# UPF0223 protein: mutations in a nanobody binder

The target is a UPF0223 protein from Bacillota.

Target sequence: MYDYPLDPSWSIDEITTVIALYNAVEKAYEGGIARHEFMNAYRAFTAIVDSQAMQKQLDRAFEKASSYSIYKVFKEAQKGVEWIQL

Starting nanobody, the first template, with residues numbered sequentially along the chain: QVQLVESGGGSAQPGGSLRLSCAVSGSISSDSDLGWFRQAPGKQRELVARISRRDGTENYADSVKGRFTISRDNGWNTVYLQSNSLKPEDSAVYYCNVFEPRKDTGLMTLYWGQGTQVTVSS

Predicted starting complex, target first:
């Protein structure tokens, strides 16, 4: 498990939701994830973090801790592949 | 470097209780939070309880409100989860956590323990 970046203002349920996105990104790099599973987690994440600036800040912090990029996995999902693996 | 070691897991019957403990070693900020996540097989991790070291504020997931209580000793060397009125759906690996603030980003970093298994018979 990695040192996940979190916003101090998030509720207990928001933290659970954002960690589900971090775990989906890990799966994409470590063994693959279905596109629909990743996109469900990503949409829930962007509903909480609707600022692009904050999304980029969290992506950078998560990549520093894990070496994984949320944005790169999202770009793979946008290609329409049914199985995402980086 | 914070280290977290959970204990107190085990088996319980429905309606029973378990008290989980987490030994906290290393330096943590006075502005940190402590908490408990759980993960059942095939489920995502769920943050179930959180306590602020700064002001003692407690937060609980709806699934455990009124049944679970987070607490700590006076020195914040041990954090507890008193888990009452246990149900089979409470069966999971329970992880102790520290939410440590980062000055440079204004974010918190989540650190994890190794986990302790709780099993409630059905």
């Amino acid at each position: 498990m990695y040192d996940y970046p979190l916003d101090p203002s998030w509720s207990i349920d928001e933290i659970t939701t954002v960690i589900a996105l971090y775990n989906a990104v890990e799966k994409a790099y470590e063994g693959g994830i279905a596109r629909h599973e990743f996109m469900n987690a990503y949409r829930a994440f962007t509903a909480i973090v609707d600022s692009q600036a904050m999304q980029k800040q969290l992506d950078r912090a998560f990549e520093k801790a894990s070496s994984y990029s949320i944005y790169k996995v999202f770009k793979e999902a946008q290609k329409g592949v049914e199985w995402i693996q980086l | 470097q914070v280290q977290l070691v959970e204990s107190g897991g085990g088996s319980a019957q429905p309606g029973g209780s378990l008290r989980l403990s987490c030994a906290v070693s290393g330096s943590i900020s006075s502005d940190s939070d402590l908490g408990w996540f759980r993960q059942a097989p095939g489920k995502q991790r769920e943050l179930v309880a959180r306590i602020s070291r700064r002001d003692g504020t407690e937060n609980y997931a709806d699934s455990v409100k009124g049944r679970f209580t987070i607490s700590r000793d006076n020195g914040w060397n041990t954090v507890y989860l008193q888990s009452n009125s246990l149900k089979p759906e409470d069966s999971a690996v329970y992880y102790c956590n520290v939410f440590e603030p980062r000055k440079d980003t204004g974010l918190m970093t989540l650190y994890w323990g190794q986990g302790t298994q709780v099993t409630v018979s059905s």

Both the structures and the effects on binding described here are computed, judged from predicted complexes at the binding interface; none has been measured.

## R50Q and T105I

The first candidate carries R50Q in CDR2 and T105I in CDR3. Together they are predicted to weaken binding greatly, so the template is unchanged. In the template, R50 only grazes the target's P8, W10, I12 and I15, while the backbone of T105 hydrogen-bonds to the target's Q57. In the candidate neither new residue is placed confidently, so there are no new contacts to read. R50Q removes a positive charge and T105I a polar side chain, but the pair cannot show which change matters more.

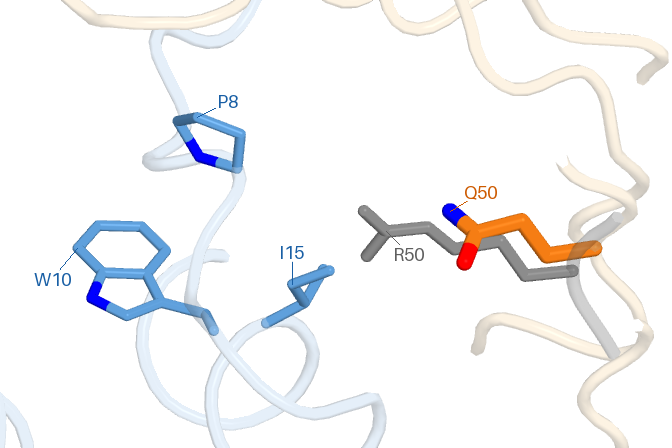
Close-up of R50Q, with the old side chain in gray, the new one in orange and the target's P8, W10 and I15 in blue. In every panel, a dashed line is a polar contact in that particular model; only those that persist from model to model count as bonds in the text.

## N59F

N59F puts an aromatic ring in CDR2, and this candidate is predicted to bind worse than the template, which stays in place. N59 makes only slight contact with the target's I12. A larger, greasier side chain might be expected to gain from an isoleucine neighbor, yet F59 has no reliable position in the model. Perhaps the ring is too bulky for this spot.

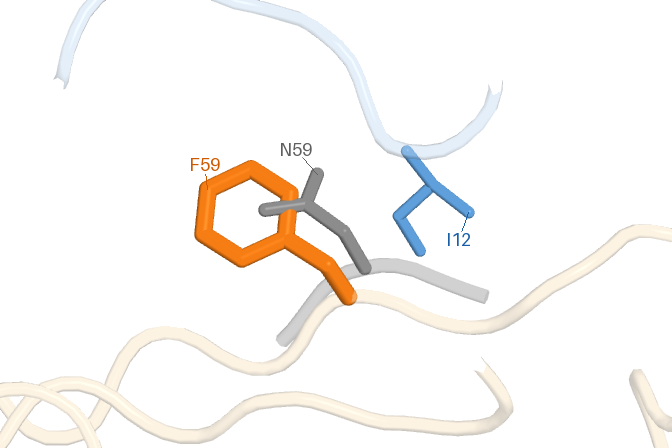
Close-up of N59F beside the target's I12.

## R50S and G106S

Here R50S in CDR2 is paired with G106S in CDR3. The candidate is predicted to bind much worse, and the template carries on without either mutation. R50 lies lightly against P8, W10, I12 and I15 of the target, and G106 lightly against P8. Neither serine is modelled with confidence. Serine is shorter than arginine and uncharged, so R50S gives up both reach and charge; G106S adds a small polar group where there was no side chain. Their separate effects remain unknown.

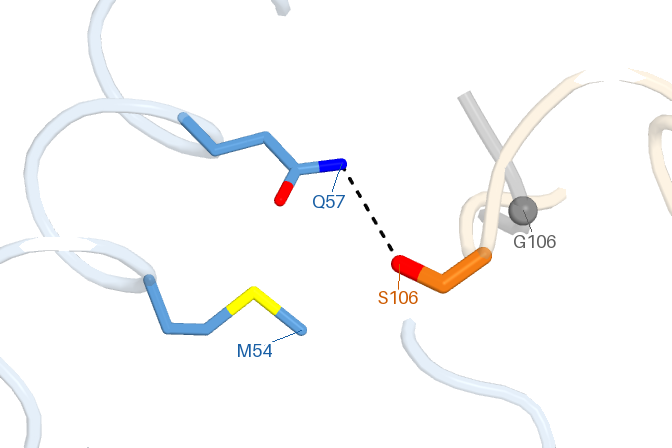
Close-up of G106S, with the target's M54 and Q57.

## T109I

T109I, a single mutation in CDR3, is predicted to strengthen binding greatly, and it becomes part of the template. T109 rests against the target's D3. I109 keeps that contact and adds one with the target's P5. The likely reason is hydrophobic: isoleucine offers more nonpolar surface than threonine, which suits a proline. Elsewhere, the binder's D62 no longer sits close to the target's D13, a pairing of like charges that the template is probably better without.

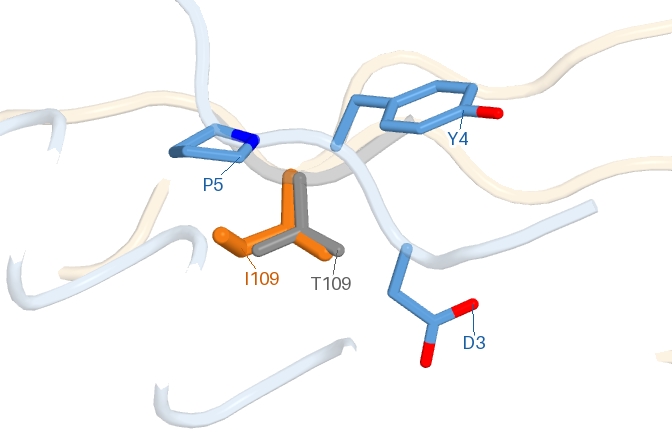
Close-up of T109I, with the target's D3, Y4 and P5.

## E58T and M108L

This candidate combines E58T in CDR2 with M108L in CDR3. It is predicted to bind better than the template, and both mutations are carried forward. Residue 58 has no lasting contact with the target before or after. At 108, the methionine's backbone pairs with the backbone of the target's L6 while its side chain packs against P8. Leucine preserves both interactions and also packs against L6. That added nonpolar contact may help, but E58T was not tested alone, so its share is open.

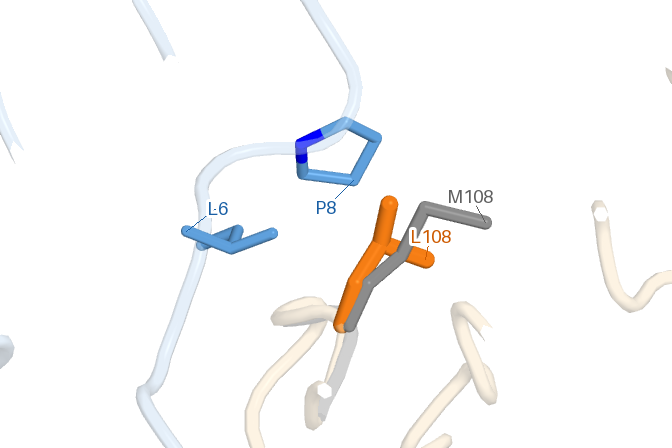
Close-up of M108L, with the target's L6 and P8.

## L107Y and I109H

Two CDR3 mutations, L107Y and I109H, are predicted to make binding much worse, and the template keeps both original residues. L107 packs against the target's Q57 and L58; Y107 gives up Q57 but reaches P5, L6, L58 and A61. I109 touches D3 and P5, and H109 keeps both while adding a hydrogen bond to D3. The binder's R102 even forms a salt bridge with D3. One visible cost is the lost hydrogen bond from the backbone of T105 to Q57. Overall, though, the contacts do not account for so large a drop.

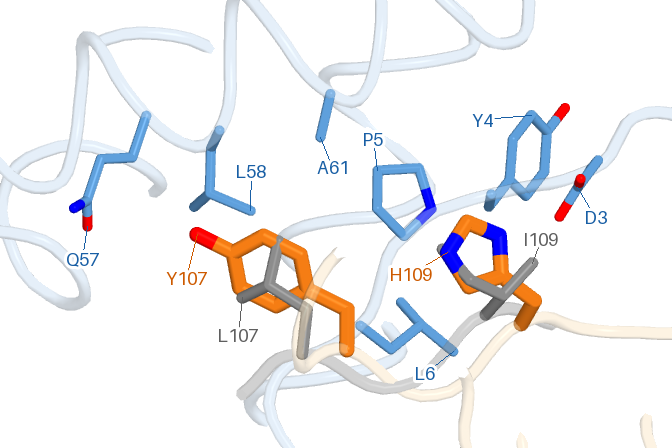
Close-up of L107Y and I109H, with the target's D3, Y4, P5, L6, Q57, L58 and A61.

## K103E and L108I

With K103E and L108I, both in CDR3, predicted binding is essentially unchanged, and the template stays as it is. Residue 103 has no steady contact with the target as either lysine or glutamate, even though its charge is reversed. At 108, isoleucine reproduces what leucine does: backbone pairing with the target's L6, and side-chain packing on L6 and P8. The two side chains are similar in size and equally nonpolar, which fits the flat result.

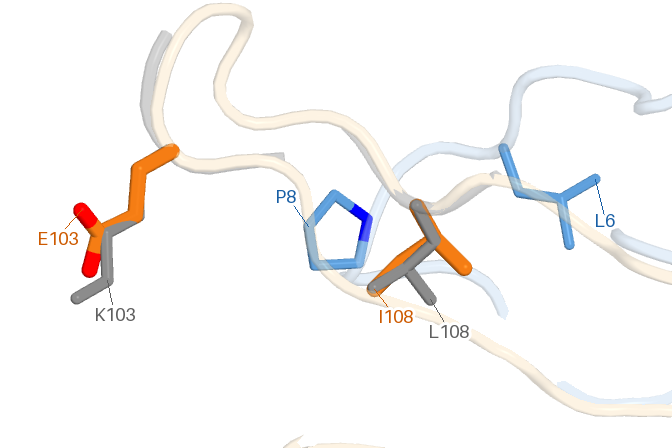
Close-up of L108I and K103E, with the target's L6 and P8.

## G106S and I109V

G106S returns, this time alongside I109V, also in CDR3. The candidate is predicted to bind much worse than the template, which is retained. S106 touches P8 of the target as lightly as glycine does. V109 still packs on D3 but loses P5, plausibly because valine is smaller than isoleucine. Further away, R45 loses its hydrogen bond to the target's N23, Y95 its packing on M1, and the backbone of T105 its hydrogen bond to Q57. The pair does not reveal which mutation causes these losses.

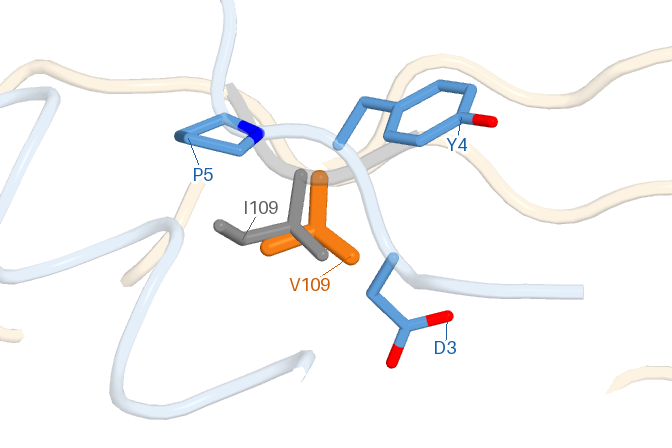
Close-up of I109V, with the target's D3, Y4 and P5.

## N59R and L108F

N59R in CDR2 and L108F in CDR3 together are predicted to weaken binding greatly; neither enters the template. Yet the list of contacts looks healthy. R59 packs on the target's I12, which N59 only brushes, and F108 maintains the backbone pairing with L6 and the packing on L6 and P8. The side chain of R50 gains hydrogen bonds to the backbones of P8 and W10, while R45 loses its bond to N23. Phenylalanine's extra bulk at 108 could be a burden, but the contacts do not settle it.

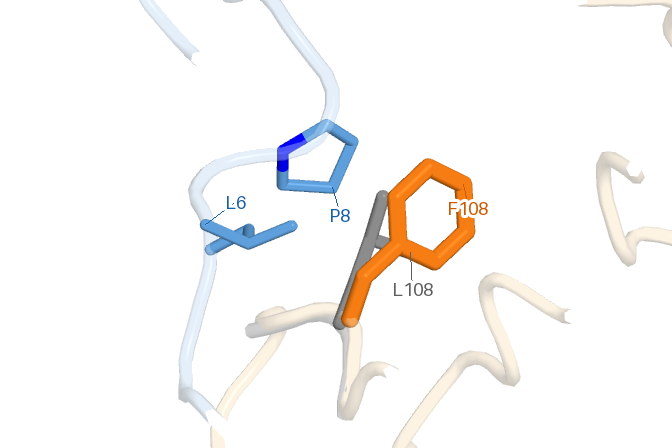
Close-up of L108F, with the target's L6 and P8.

## R50W

R50W changes this CDR2 position alone, and the candidate is predicted to bind much worse. The template retains arginine, which sits at the margin of the target's W10, I12 and I15. Tryptophan could in principle suit such nonpolar neighbors, but W50 is not confidently placed. Like the glutamine and serine tried earlier, it removes arginine's positive charge, which may be part of the problem.

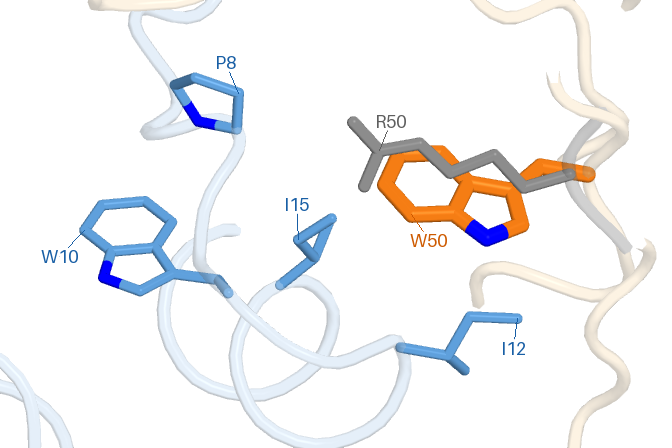
Close-up of R50W, with the target's P8, W10, I12 and I15.

## R54A

R54A trims a long, charged CDR2 side chain to a methyl group. Predicted binding is about the same, and the template keeps R54. Neither arginine nor alanine has a steady contact with the target, so it is unsurprising that the change matters little.

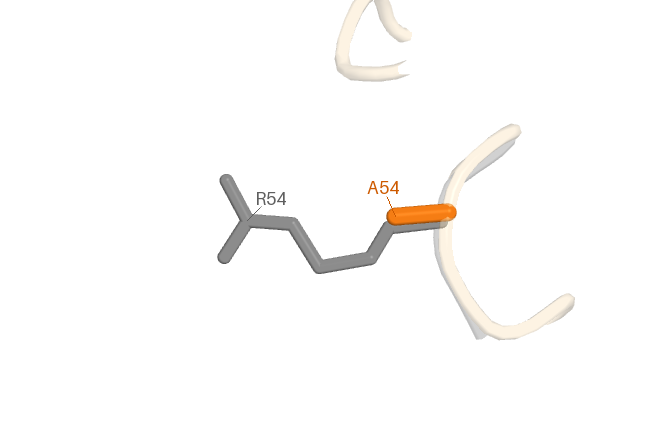
Close-up of R54A, where no target residue is close enough to be drawn.

## F99H and I109L

F99H and I109L both fall in CDR3. In combination they are predicted to bind much worse, and the template is left alone. F99 packs on the target's L6, and I109 on D3 and P5; neither replacement has a trustworthy position. Histidine is more polar than phenylalanine and so a poorer match for a leucine. Leucine at 109 is as nonpolar as isoleucine but differently branched, and its own effect cannot be separated here.

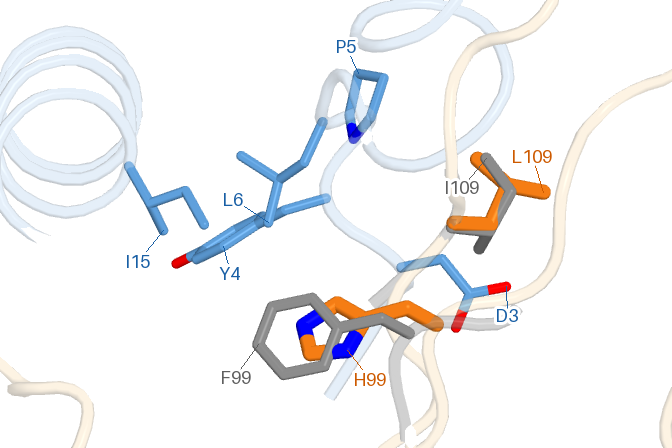
Close-up of I109L and F99H, with the target's D3, Y4, P5, L6 and I15.

## D31K

D31K reverses a charge in CDR1 and is predicted to weaken binding, so D31 remains in the template. Neither aspartate nor lysine holds a steady contact with the target. The contacts therefore offer no explanation for the loss.

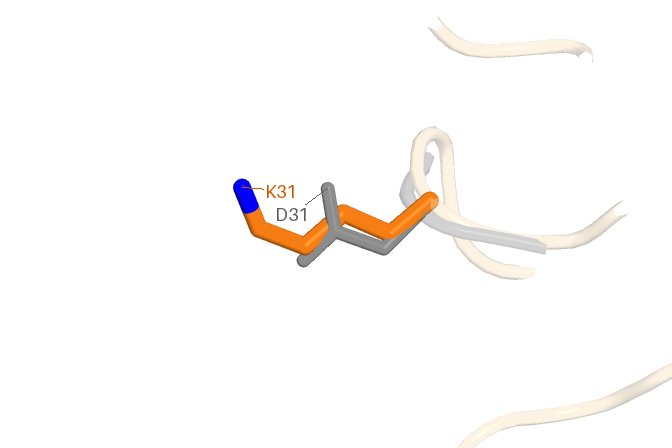
Close-up of D31K, where no target residue is close enough to be drawn.

## F99W

F99W replaces one CDR3 aromatic with a larger one. On its own it is predicted to make binding much worse, and the template keeps F99, which packs on the target's L6. W99 is not placed with confidence. Since tryptophan is also aromatic and largely nonpolar, its greater size is the likelier difficulty.

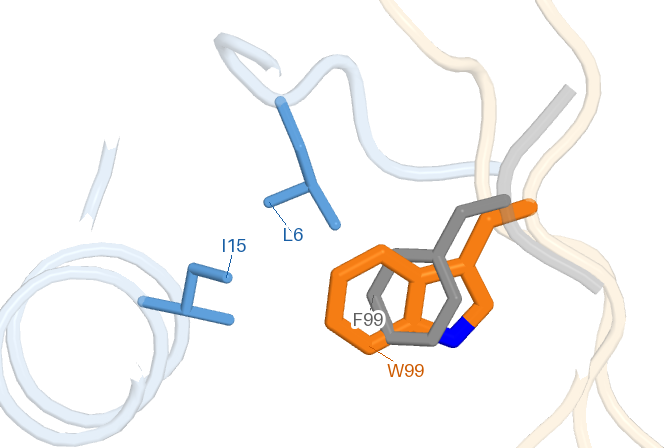
Close-up of F99W, with the target's L6 and I15.

## L110F

L110F, again a lone CDR3 mutation, is predicted to bind much worse, leaving the template untouched. L110 pairs through its backbone with the backbone of the target's Y4, and its side chain packs on Y4 and L6. No dependable position emerges for F110. Both side chains are hydrophobic, so the ring's bulk is a plausible cause.

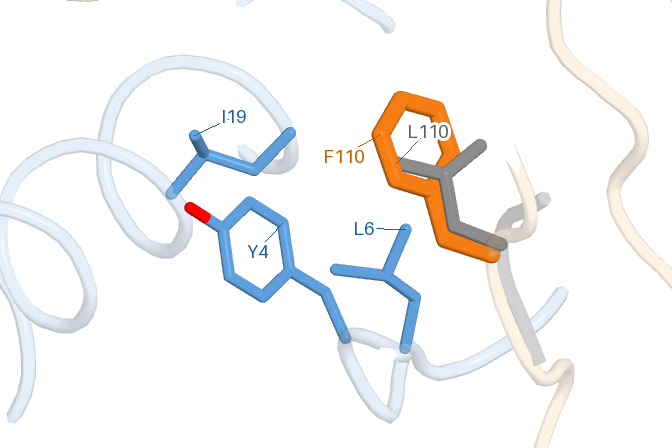
Close-up of L110F, with the target's Y4, L6 and I19.

## L34R and L108I

L34R in CDR1 joins L108I, seen before with K103E. This candidate is predicted to bind better than the template, and both mutations are adopted. Residue 34 has no steady contact with the target as leucine or arginine. I108 again matches L108, pairing with the backbone of L6 and packing on L6 and P8. Elsewhere, the binder's F37 gains packing on the target's I15, while R45 loses its hydrogen bond to N23. As L108I made no difference alongside K103E, L34R may contribute more, but it was never tested alone and the contacts show no direct role for it.

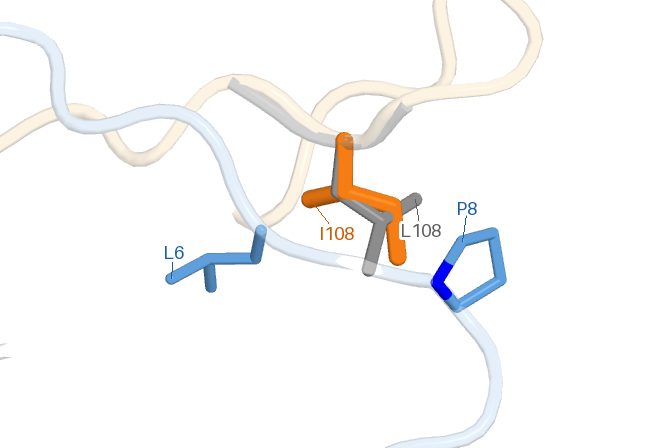
Close-up of L108I, with the target's L6 and P8.

## The final design

The last template is the best design overall, predicted to bind much better than the starting nanobody. It carries L34R, E58T, M108I and T109I.

Final nanobody: QVQLVESGGGSAQPGGSLRLSCAVSGSISSDSDRGWFRQAPGKQRELVARISRRDGTTNYADSVKGRFTISRDNGWNTVYLQSNSLKPEDSAVYYCNVFEPRKDTGLIILYWGQGTQVTVSS

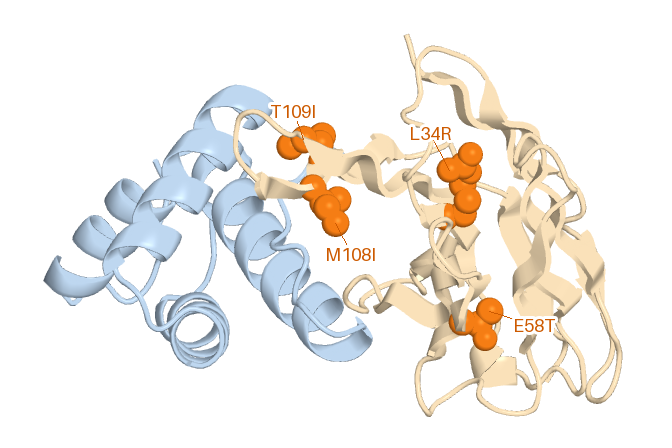
The whole final complex, with the target in pale blue, the binder in pale orange and the side chains that differ from the start as orange spheres.

## What this target wants from a binder

The predictions favor a nonpolar CDR3 strip against the target's N-terminal loop. I109 is the clearest lesson: replacing threonine with isoleucine, alone, brings a large predicted gain along with contact to P5. Valine, histidine and leucine there all appear in much worse candidates, but always with a second mutation. At 108, leucine and isoleucine both suit L6 and P8; phenylalanine is doubtful, having been tried only with N59R.

Size matters as well as greasiness. F99 against L6, and L110 against Y4 and L6, are best left alone, since a larger aromatic at either one is predicted to be very costly. L107, packed on Q57 and L58, also looks worth keeping, though L107Y was tested only alongside I109H.

In CDR2, the predictions favor keeping R50 despite its light contacts: tryptophan alone is much worse, and glutamine and serine fare no better in pairs. N59 is also better than phenylalanine. G106 and T105 merit caution, because their mutations appear only in poor pairs.

The framework supplies a second surface, untested by mutation: F37 and L47 offer nonpolar packing to I12, I15 and I19, while R45, Y95 and W112 cover M1, with R45 and W112 also meeting Y4.

Finally, distance from the target does not guarantee freedom. R54A is neutral, yet D31K is predicted to hurt, and L34R arrives with a gain that the contacts cannot explain. More contacts are no guarantee either, as L107Y with I109H shows.